# Mutating a nanobody against an actinomycete carrier protein

The target, a carrier domain-containing protein from Actinomycetes (possibly just one domain of it): MTAPALDDWLAEKIAGYLSVTPESVDRDRSLADYGLDSVYAVTLCGEIEDEFGLVVEPTLAWDHPTVNAMSDHLETLLGSGV

The starting nanobody: QVQLVESGGGLVQPGGSLRLSCAASGFTFSDYAMNWYRQVPGQGLEWVTSISKSGIIAYADSVKGRFTVSRDNPKSTVSLQMNSLKPEDTGVYYCMAAKGRGGLDYHWGQGTQVTVSS

Computed backbone of the complex, before any changes:
């Protein structure tokens, strides 16, 4: 039994917002190309903050517009959150 | 009284394994993300891994595939399994608990020494 990785968790959240399976989310494709709207983008920021105790910018999904880019950015924030 | 106590450090040869544990008390453990950091000789504090309050995991690139973090909320512990250890993994390992936006409520342990040397 394997605990979910951050990038897997992001893909699951985004898949849920888009009503698709996590496996169908291309982790290098722009989230804008999938039609992710601003309400879900802000919701995701709140979920990340609650889950990790971490500050994220409200523009996270536009500044880091793929699952992989977002994951890499969040890892940088975790490394600097001391 | 809030307390985080690391254990399981020691001396190990390169390629060996160690399992660190961090025991928490004095706060609601399941509300916190748990983190491991290390102080490497001659370098600053380096993030190693985080496990969120519901078990979502991130690793630093330098430890991916070799280290595994886990948490046991009923026992208020977070553990770090360290395999394929290298001399550059030598350092003092700290656990840290974070809650709230921006880590506004967080606690640090006192650290446990890990030494990887022939």
């Amino acid at each position: 039994m394997t605990a979910p990785a951050l990038d897997d968790w992001l893909a699951e959240k985004i898949a849920g917002y888009l009503s698709v399976t996590p496996e169908s989310v291309d982790r290098d494709r722009s989230l804008a190309d999938y039609g992710l709207d601003s309400v879900y983008a802000v919701t995701l920021c709140g979920e990340i903050e609650d889950e990790f105790g971490l500050v994220v910018e409200p523009t996270l999904a536009w500044d880091h517009p793929t699952v992989n880019a977002m994951s890499d950015h969040l890892e940088t924030l975790l490394g600097s959150g001391v | 009284q809030v307390q985080l106590v690391e254990s399981g450090g020691g001396l190990v040869q390169p390629g060996g394994s160690l399992r660190l544990s961090c025991a928490a008390s004095g706060f609601t453990f399941s509300d916190y993300a748990m983190n491991w950091y290390r102080q490497v000789p001659g370098q600053g504090l380096e993030w190693v891994t985080s496990i969120s309050k519901s078990g979502i995991i991130a690793y630093a690139d330098s430890v991916k595939g070799r280290f595994t973090v886990s948490r046991d909320n009923p026992k208020s512990t977070v553990s770090l399994q360290m395999n394929s250890l290298k001399p550059e993994d030598t350092g003092v390992y700290y656990c840290m608990a974070a809650k709230g936006r921006g880590g506004l409520d967080y606690h640090w342990g006192q650290g446990t020494q890990v030494t990887v040397s022939s």

Numbering is sequential along each chain, with no antibody scheme. The binder's CDR2 lies against target A3, P4, L6 and W9 and the helix end at D50 to F52. CDR3 reaches target E49, while the framework meets target E75, L78, G79 and V82. Every structure and binding verdict here comes from computation rather than experiment. The starting design is the first running best.

## S52→G + D105→E

Does S52→G + D105→E affect predicted binding?

Result: It seems to: binding weakens sharply, and no reliable pose emerges. Binder S52 in CDR2 hydrogen-bonds to target E51 and touches F52, while binder D105 in CDR3 has no steady contact. Glycine removes the hydroxyl and glutamate lengthens the acid, but their effects cannot be separated here.

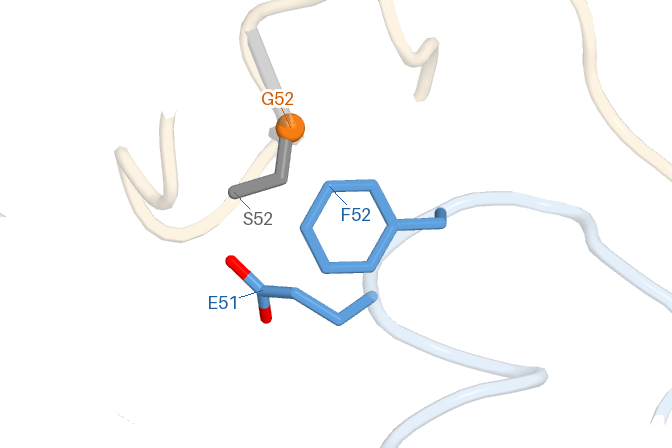
S52→G laid onto the earlier pose, with the old side chain gray, the new residue orange and target E51 and F52 blue. Throughout, dashed lines are the polar contacts of just the one model drawn; some don't hold up in repeat predictions, and the text doesn't count them.

## K99→M

Does K99→M push predicted affinity up or down?

Result: Far down, with no dependable placement. Binder K99 in CDR3 only grazes target G53, so its contacts do not explain why an uncharged replacement costs so much.

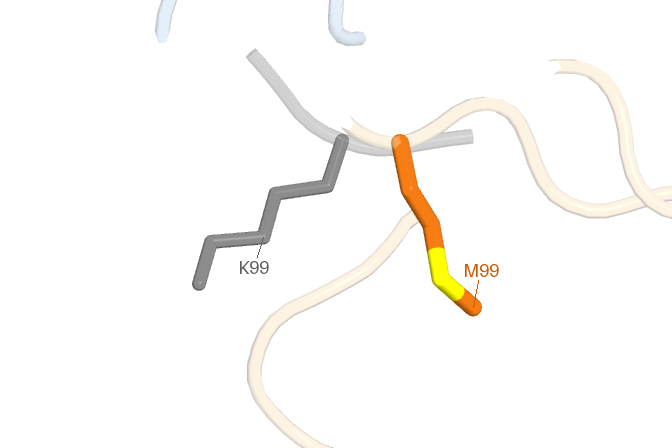
K99→M on the earlier pose, with no target residue close enough to draw.

## S52→L

Would S52→L help or hurt the modelled interaction?

Result: Hurt, badly, leaving the pose uncertain. Binder S52 fits against target E51 and F52, where a bulky leucine probably lacks room.

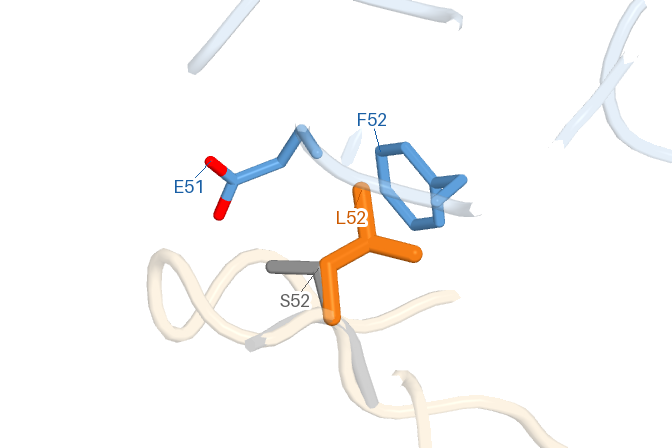
S52→L on the earlier pose, beside target E51 and F52.

## G102→W

Should the G102→W mutant bind worse than the running best?

Result: Yes, far worse in prediction, with no convincing complex. Binder G102 has no steady target contact to lose. CDR3 may need glycine's flexibility or small size here.

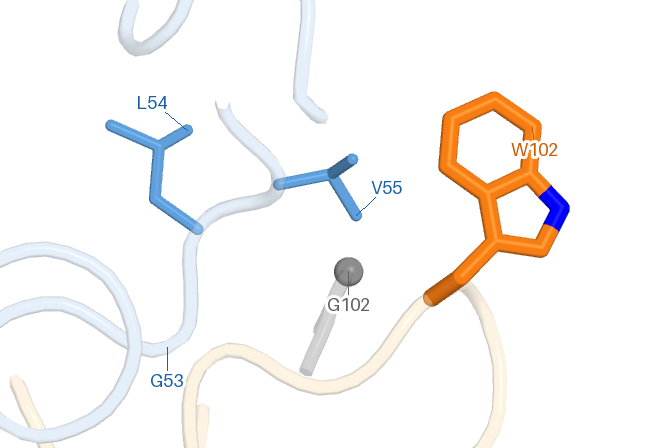
G102→W on the earlier pose, near target G53, L54 and V55.

## G103→E

Does G103→E change computed binding?

Result: It seems to: binding falls steeply and the pose is unresolved. Binder G103 also lacks a steady contact. A side chain may crowd CDR3 or prevent a backbone shape that glycine adopts easily.

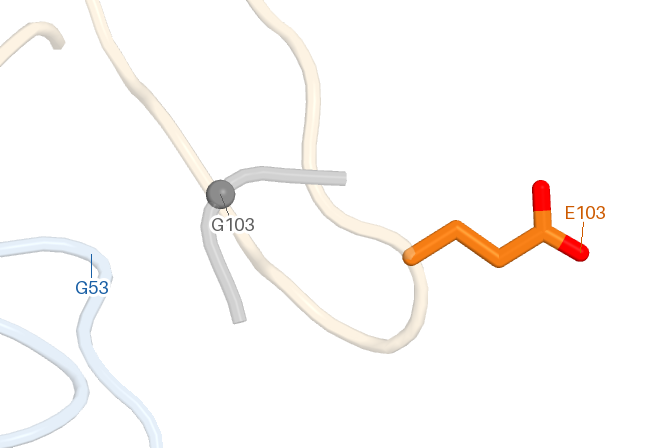
G103→E on the earlier pose, near target G53.

## S50→G + G102→L

Which way does S50→G + G102→L move predicted affinity?

Result: Steeply down, without a trustworthy pose. Binder S50 in CDR2 loses the side chain that rests against target L78, and binder position 102, which had no steady contact, gains bulk. Either mutation could be responsible.

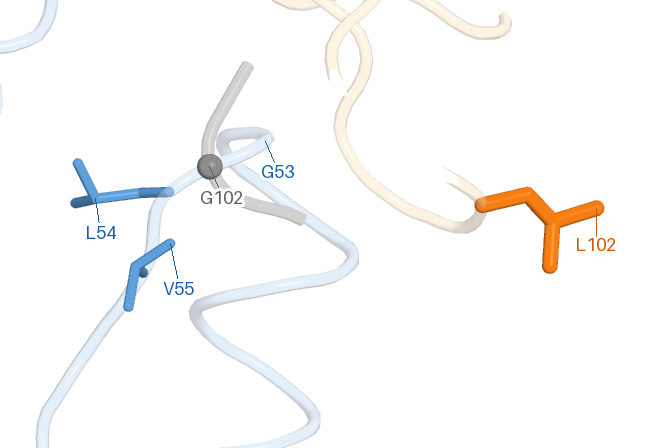
G102→L on the earlier pose, near target G53, L54 and V55.

## I56→L

Would I56→L help or hurt predicted binding?

Result: Hurt, greatly, and the binder has no clear placement. Binder I56 in CDR2 nestles among target P4, L6, W9 and F52. Leucine is similarly hydrophobic but branches farther from the backbone, which suggests that this patch is selective about shape.

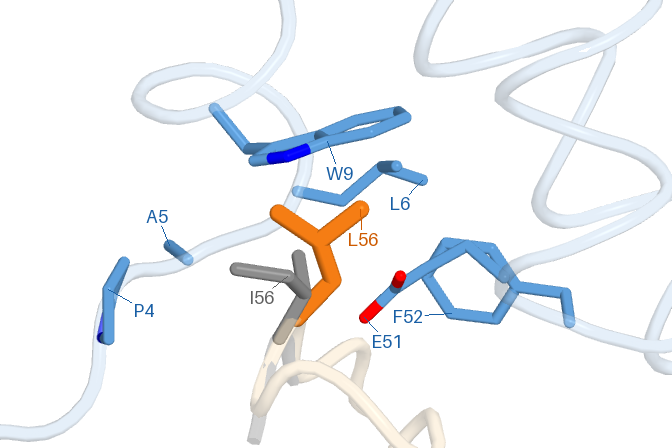
I56→L on the earlier pose, among target P4, A5, L6, W9, E51 and F52.

## R101→Y

Is the R101→Y mutant expected to bind worse than the running best?

Result: Yes, far worse, with no reliable docking. Binder R101 in CDR3 lies against target E49 and forms a salt bridge with it. Neutral tyrosine cannot supply that charge pairing, a plausible cause.

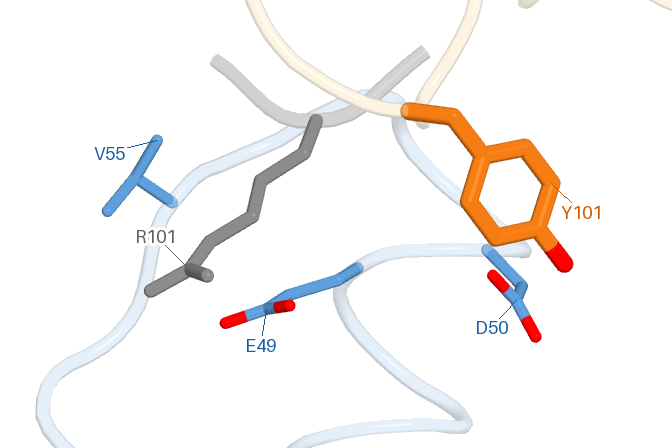
R101→Y on the earlier pose, near target E49, D50 and V55.

## S52→R

Does S52→R affect modelled binding?

Result: It seems to: binding weakens greatly and no firm pose remains. Arginine could in principle pair with target E51, but it is probably too large for the space that serine fills beside target E51 and F52.

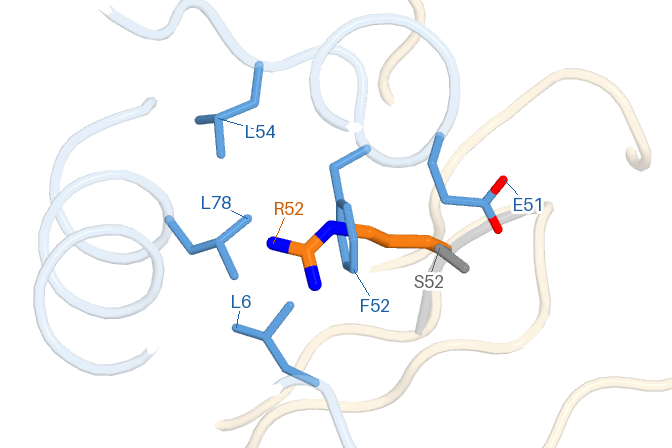
S52→R on the earlier pose, near target L6, E51, F52, L54 and L78.

## I57→V

Does I57→V raise or lower predicted affinity?

Result: It raises it, and this mutant becomes the running best. Both residues at this CDR2 position touch target A3 and make backbone-to-backbone hydrogen bonds with target P4 and L6. Valine is one carbon smaller, but the unchanged contacts do not explain the gain.

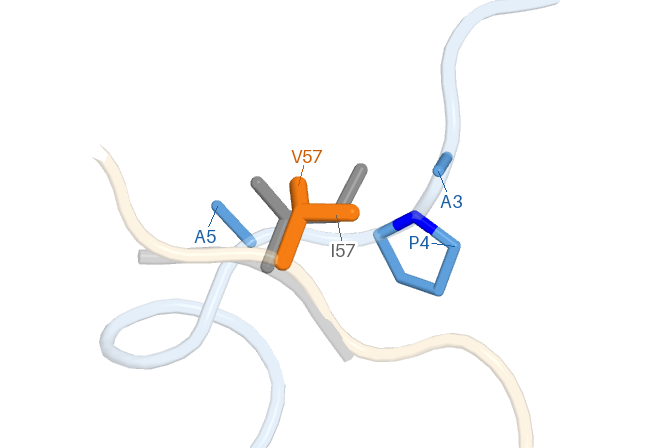
I57→V beside target A3, P4 and A5.

## A33→S

Would A33→S help or hurt the computed interaction?

Result: Hurt, severely, with the pose in doubt. Binder A33 in CDR1 sets its methyl group against target F52. Serine adds a hydroxyl, which is likely costly to bury against an aromatic ring.

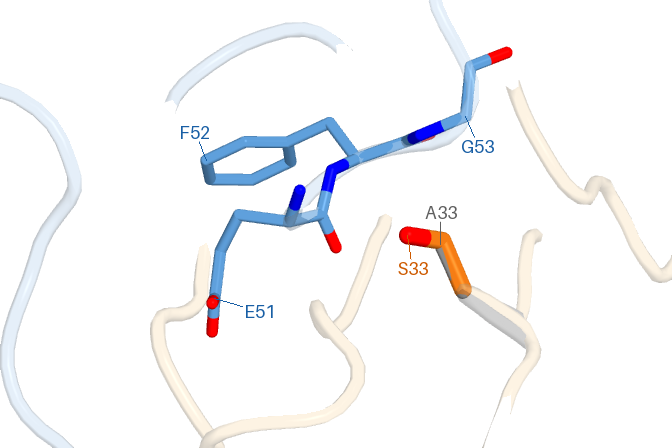
A33→S on the earlier pose, near target E51, F52 and G53.

## Y106→K

Should the Y106→K mutant bind worse than the running best?

Result: No, it is predicted to bind better and becomes the running best, keeping V57. In CDR3, tyrosine's contact with target V82 gives way to a hydrogen bond from lysine to the backbone of target G81. Binder G102 also gains a backbone hydrogen bond with target L54, while binder L104 loses contact with target V55. The new polar contacts may outweigh the lost packing.

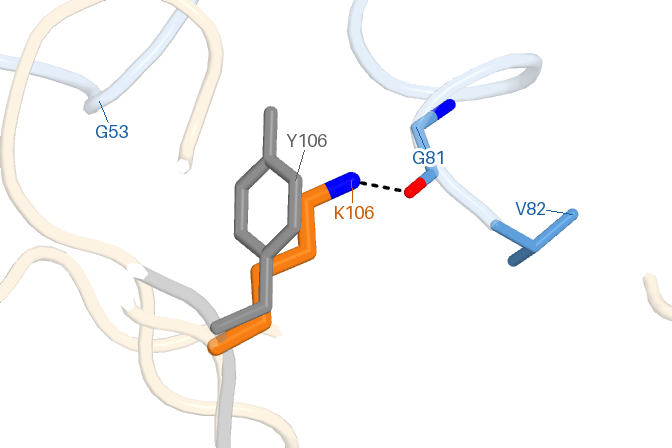
Y106→K near target G53, G81 and V82.

## G103→N

Does G103→N alter predicted binding?

Result: It seems to: binding drops sharply, with no credible pose. In the running best, binder G103 makes a backbone-to-backbone hydrogen bond with target G53. Neutral asparagine fares poorly just as glutamate did, pointing to crowding or backbone shape more than charge.

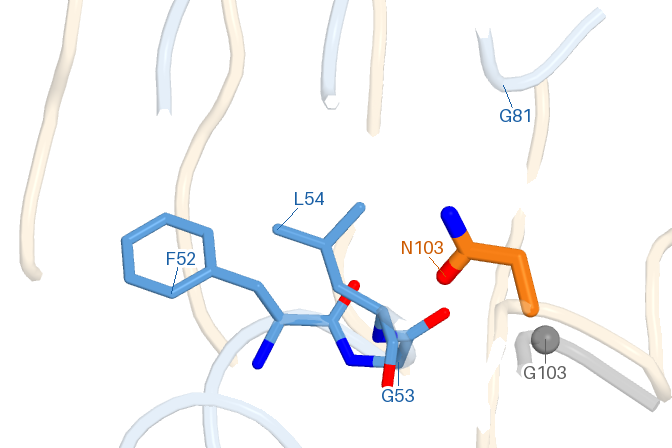
G103→N on the earlier pose, near target F52, G53, L54 and G81.

## I56→V

Does I56→V push computed affinity up or down?

Result: Neither direction, it seems, so I56 stays. Valine keeps the contacts with target P4, L6, W9 and F52, losing only one with E51. Unlike leucine, it shares isoleucine's branch at the beta carbon, which may be what this patch needs.

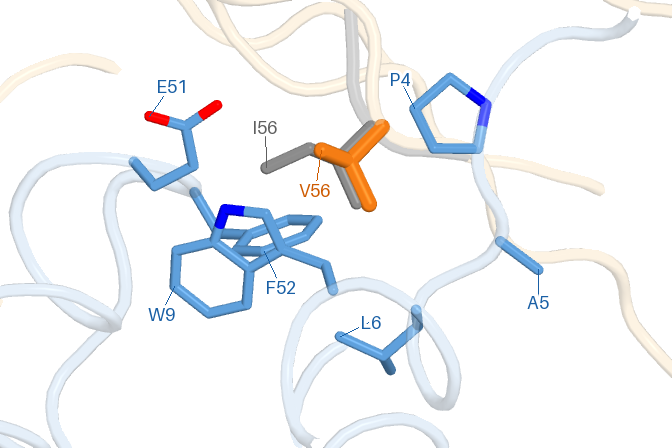
I56→V among target P4, A5, L6, W9, E51 and F52.

## S52→G + G100→K

Would S52→G + G100→K help or hurt modelled binding?

Result: Help, and both mutations join the running best. Binder G100 in CDR3 only brushes target E49, G53 and L54, whereas K100 lies against target E49 and V55 and forms a salt bridge with E49. Binder G52 gives up serine's hydrogen bond and scarcely reaches target E51 and F52.

Nearby, binder K53 and G55 gain hydrogen bonds from their backbones to target E51, and binder S50 reaches target F52. Binder G102 loses its bond to target L54. Lysine may anchor CDR3 while glycine lets CDR2 settle, but neither mutation is tested alone. The earlier pairing of S52→G with D105→E evidently does not rule out glycine here.

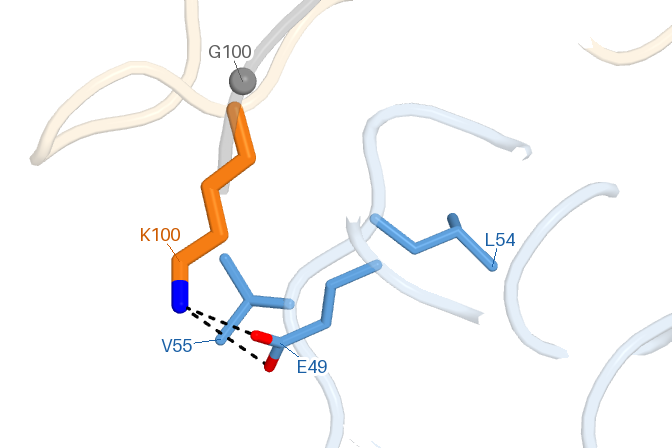
G100→K beside target E49, L54 and V55.

## N35→L

Is the N35→L mutant expected to bind worse than the running best?

Result: Yes, worse, so N35 stays. Either residue at this CDR1 position only skims target L78, so leucine adds no real packing. Binder S50 also loses its contact with target F52, suggesting a local disturbance.

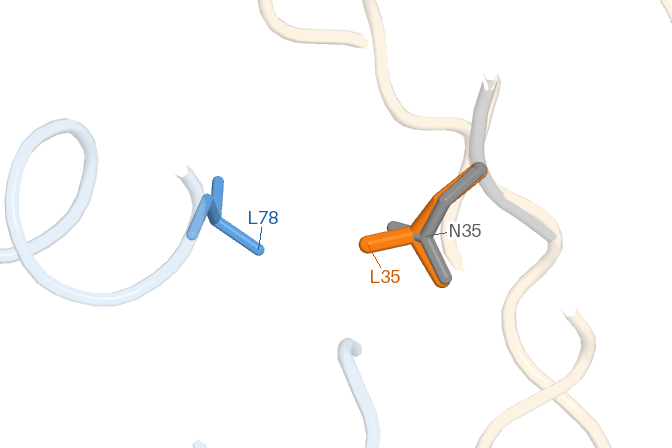
N35→L near target L78.

## K106→Y

Does K106→Y affect predicted binding?

Result: It seems to: binding weakens, so K106 stays. Tyrosine still touches target V82, but lysine's hydrogen bonds to the backbone of target G81 and V82 disappear, as does binder L104's contact with target L54. The reversal supports the idea that this chain end suits a flexible hydrogen-bond donor.

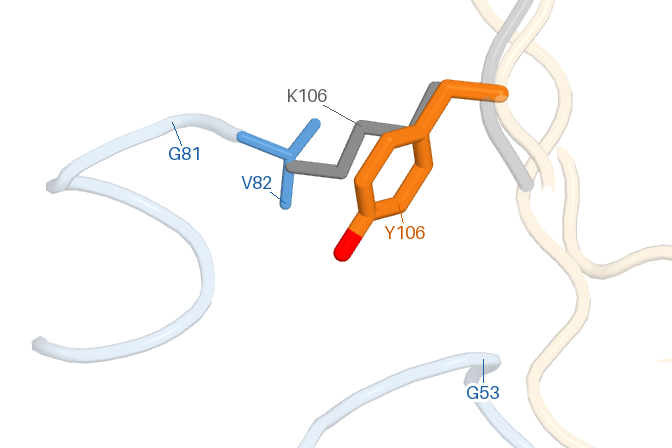
K106→Y near target G53, G81 and V82.

## I56→Y

Which way does I56→Y move modelled affinity?

Result: Far down, so I56 stays. Tyrosine still meets target P4 and W9 but loses L6, E51 and F52, along with the hydrogen bond from its backbone to E51. Binder S50 loses target F52 too. The ring probably cannot settle where a compact, beta-branched side chain fits.

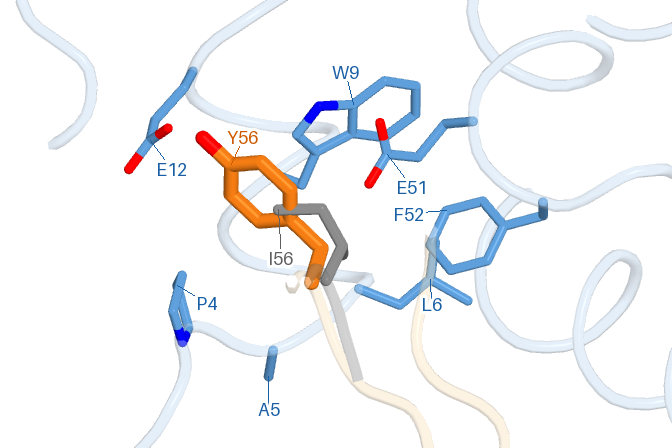
I56→Y among target P4, A5, L6, W9, E12, E51 and F52.

## The final design

The overall best carries S52→G + I57→V + G100→K + Y106→K. It is predicted to bind far better than the start, with a confidently modelled interface.

Its sequence: QVQLVESGGGLVQPGGSLRLSCAASGFTFSDYAMNWYRQVPGQGLEWVTSIGKSGIVAYADSVKGRFTVSRDNPKSTVSLQMNSLKPEDTGVYYCMAAKKRGGLDKHWGQGTQVTVSS

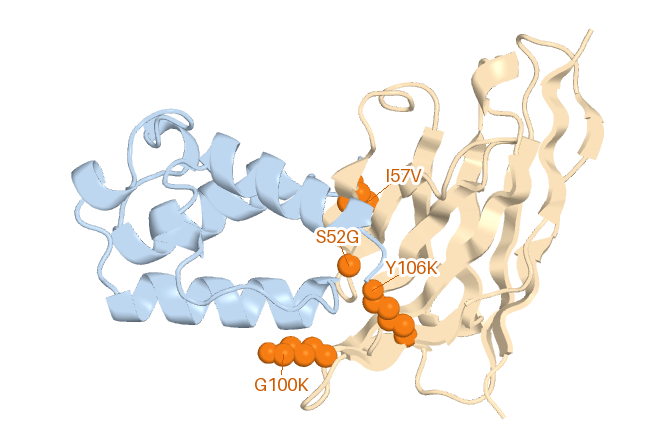
The final complex, with the target pale blue, the binder pale orange and the side chains that differ from the start as orange spheres.

## What this target wants

The predictions favor a closely fitted CDR2. Binder position 56 wants isoleucine or valine against target P4, L6, W9 and F52. Position 57 pairs its backbone with target P4 and L6 and does better as valine than isoleucine. Position 52 should stay small, beside the hydrogen bonds that binder residues 53 to 56 make with target E51. In CDR1, alanine at 33 suits target F52.

Positive side chains complement the acidic helix end: in the final model, binder K100 pairs with target E49 and binder K53 with target D50. Lysine at binder 106 is favored for bonding to the backbone of target G81 and V82. Binder Y37 and W47, never mutated here, hold the framework against the helix around target L78.

The predictions argue against bulk at binder 52, leucine or tyrosine at 56, serine at 33 and leucine at 35. They also favor keeping K99, R101, G102 and G103 in CDR3, where even residues with little direct contact tolerate none of the replacements tried.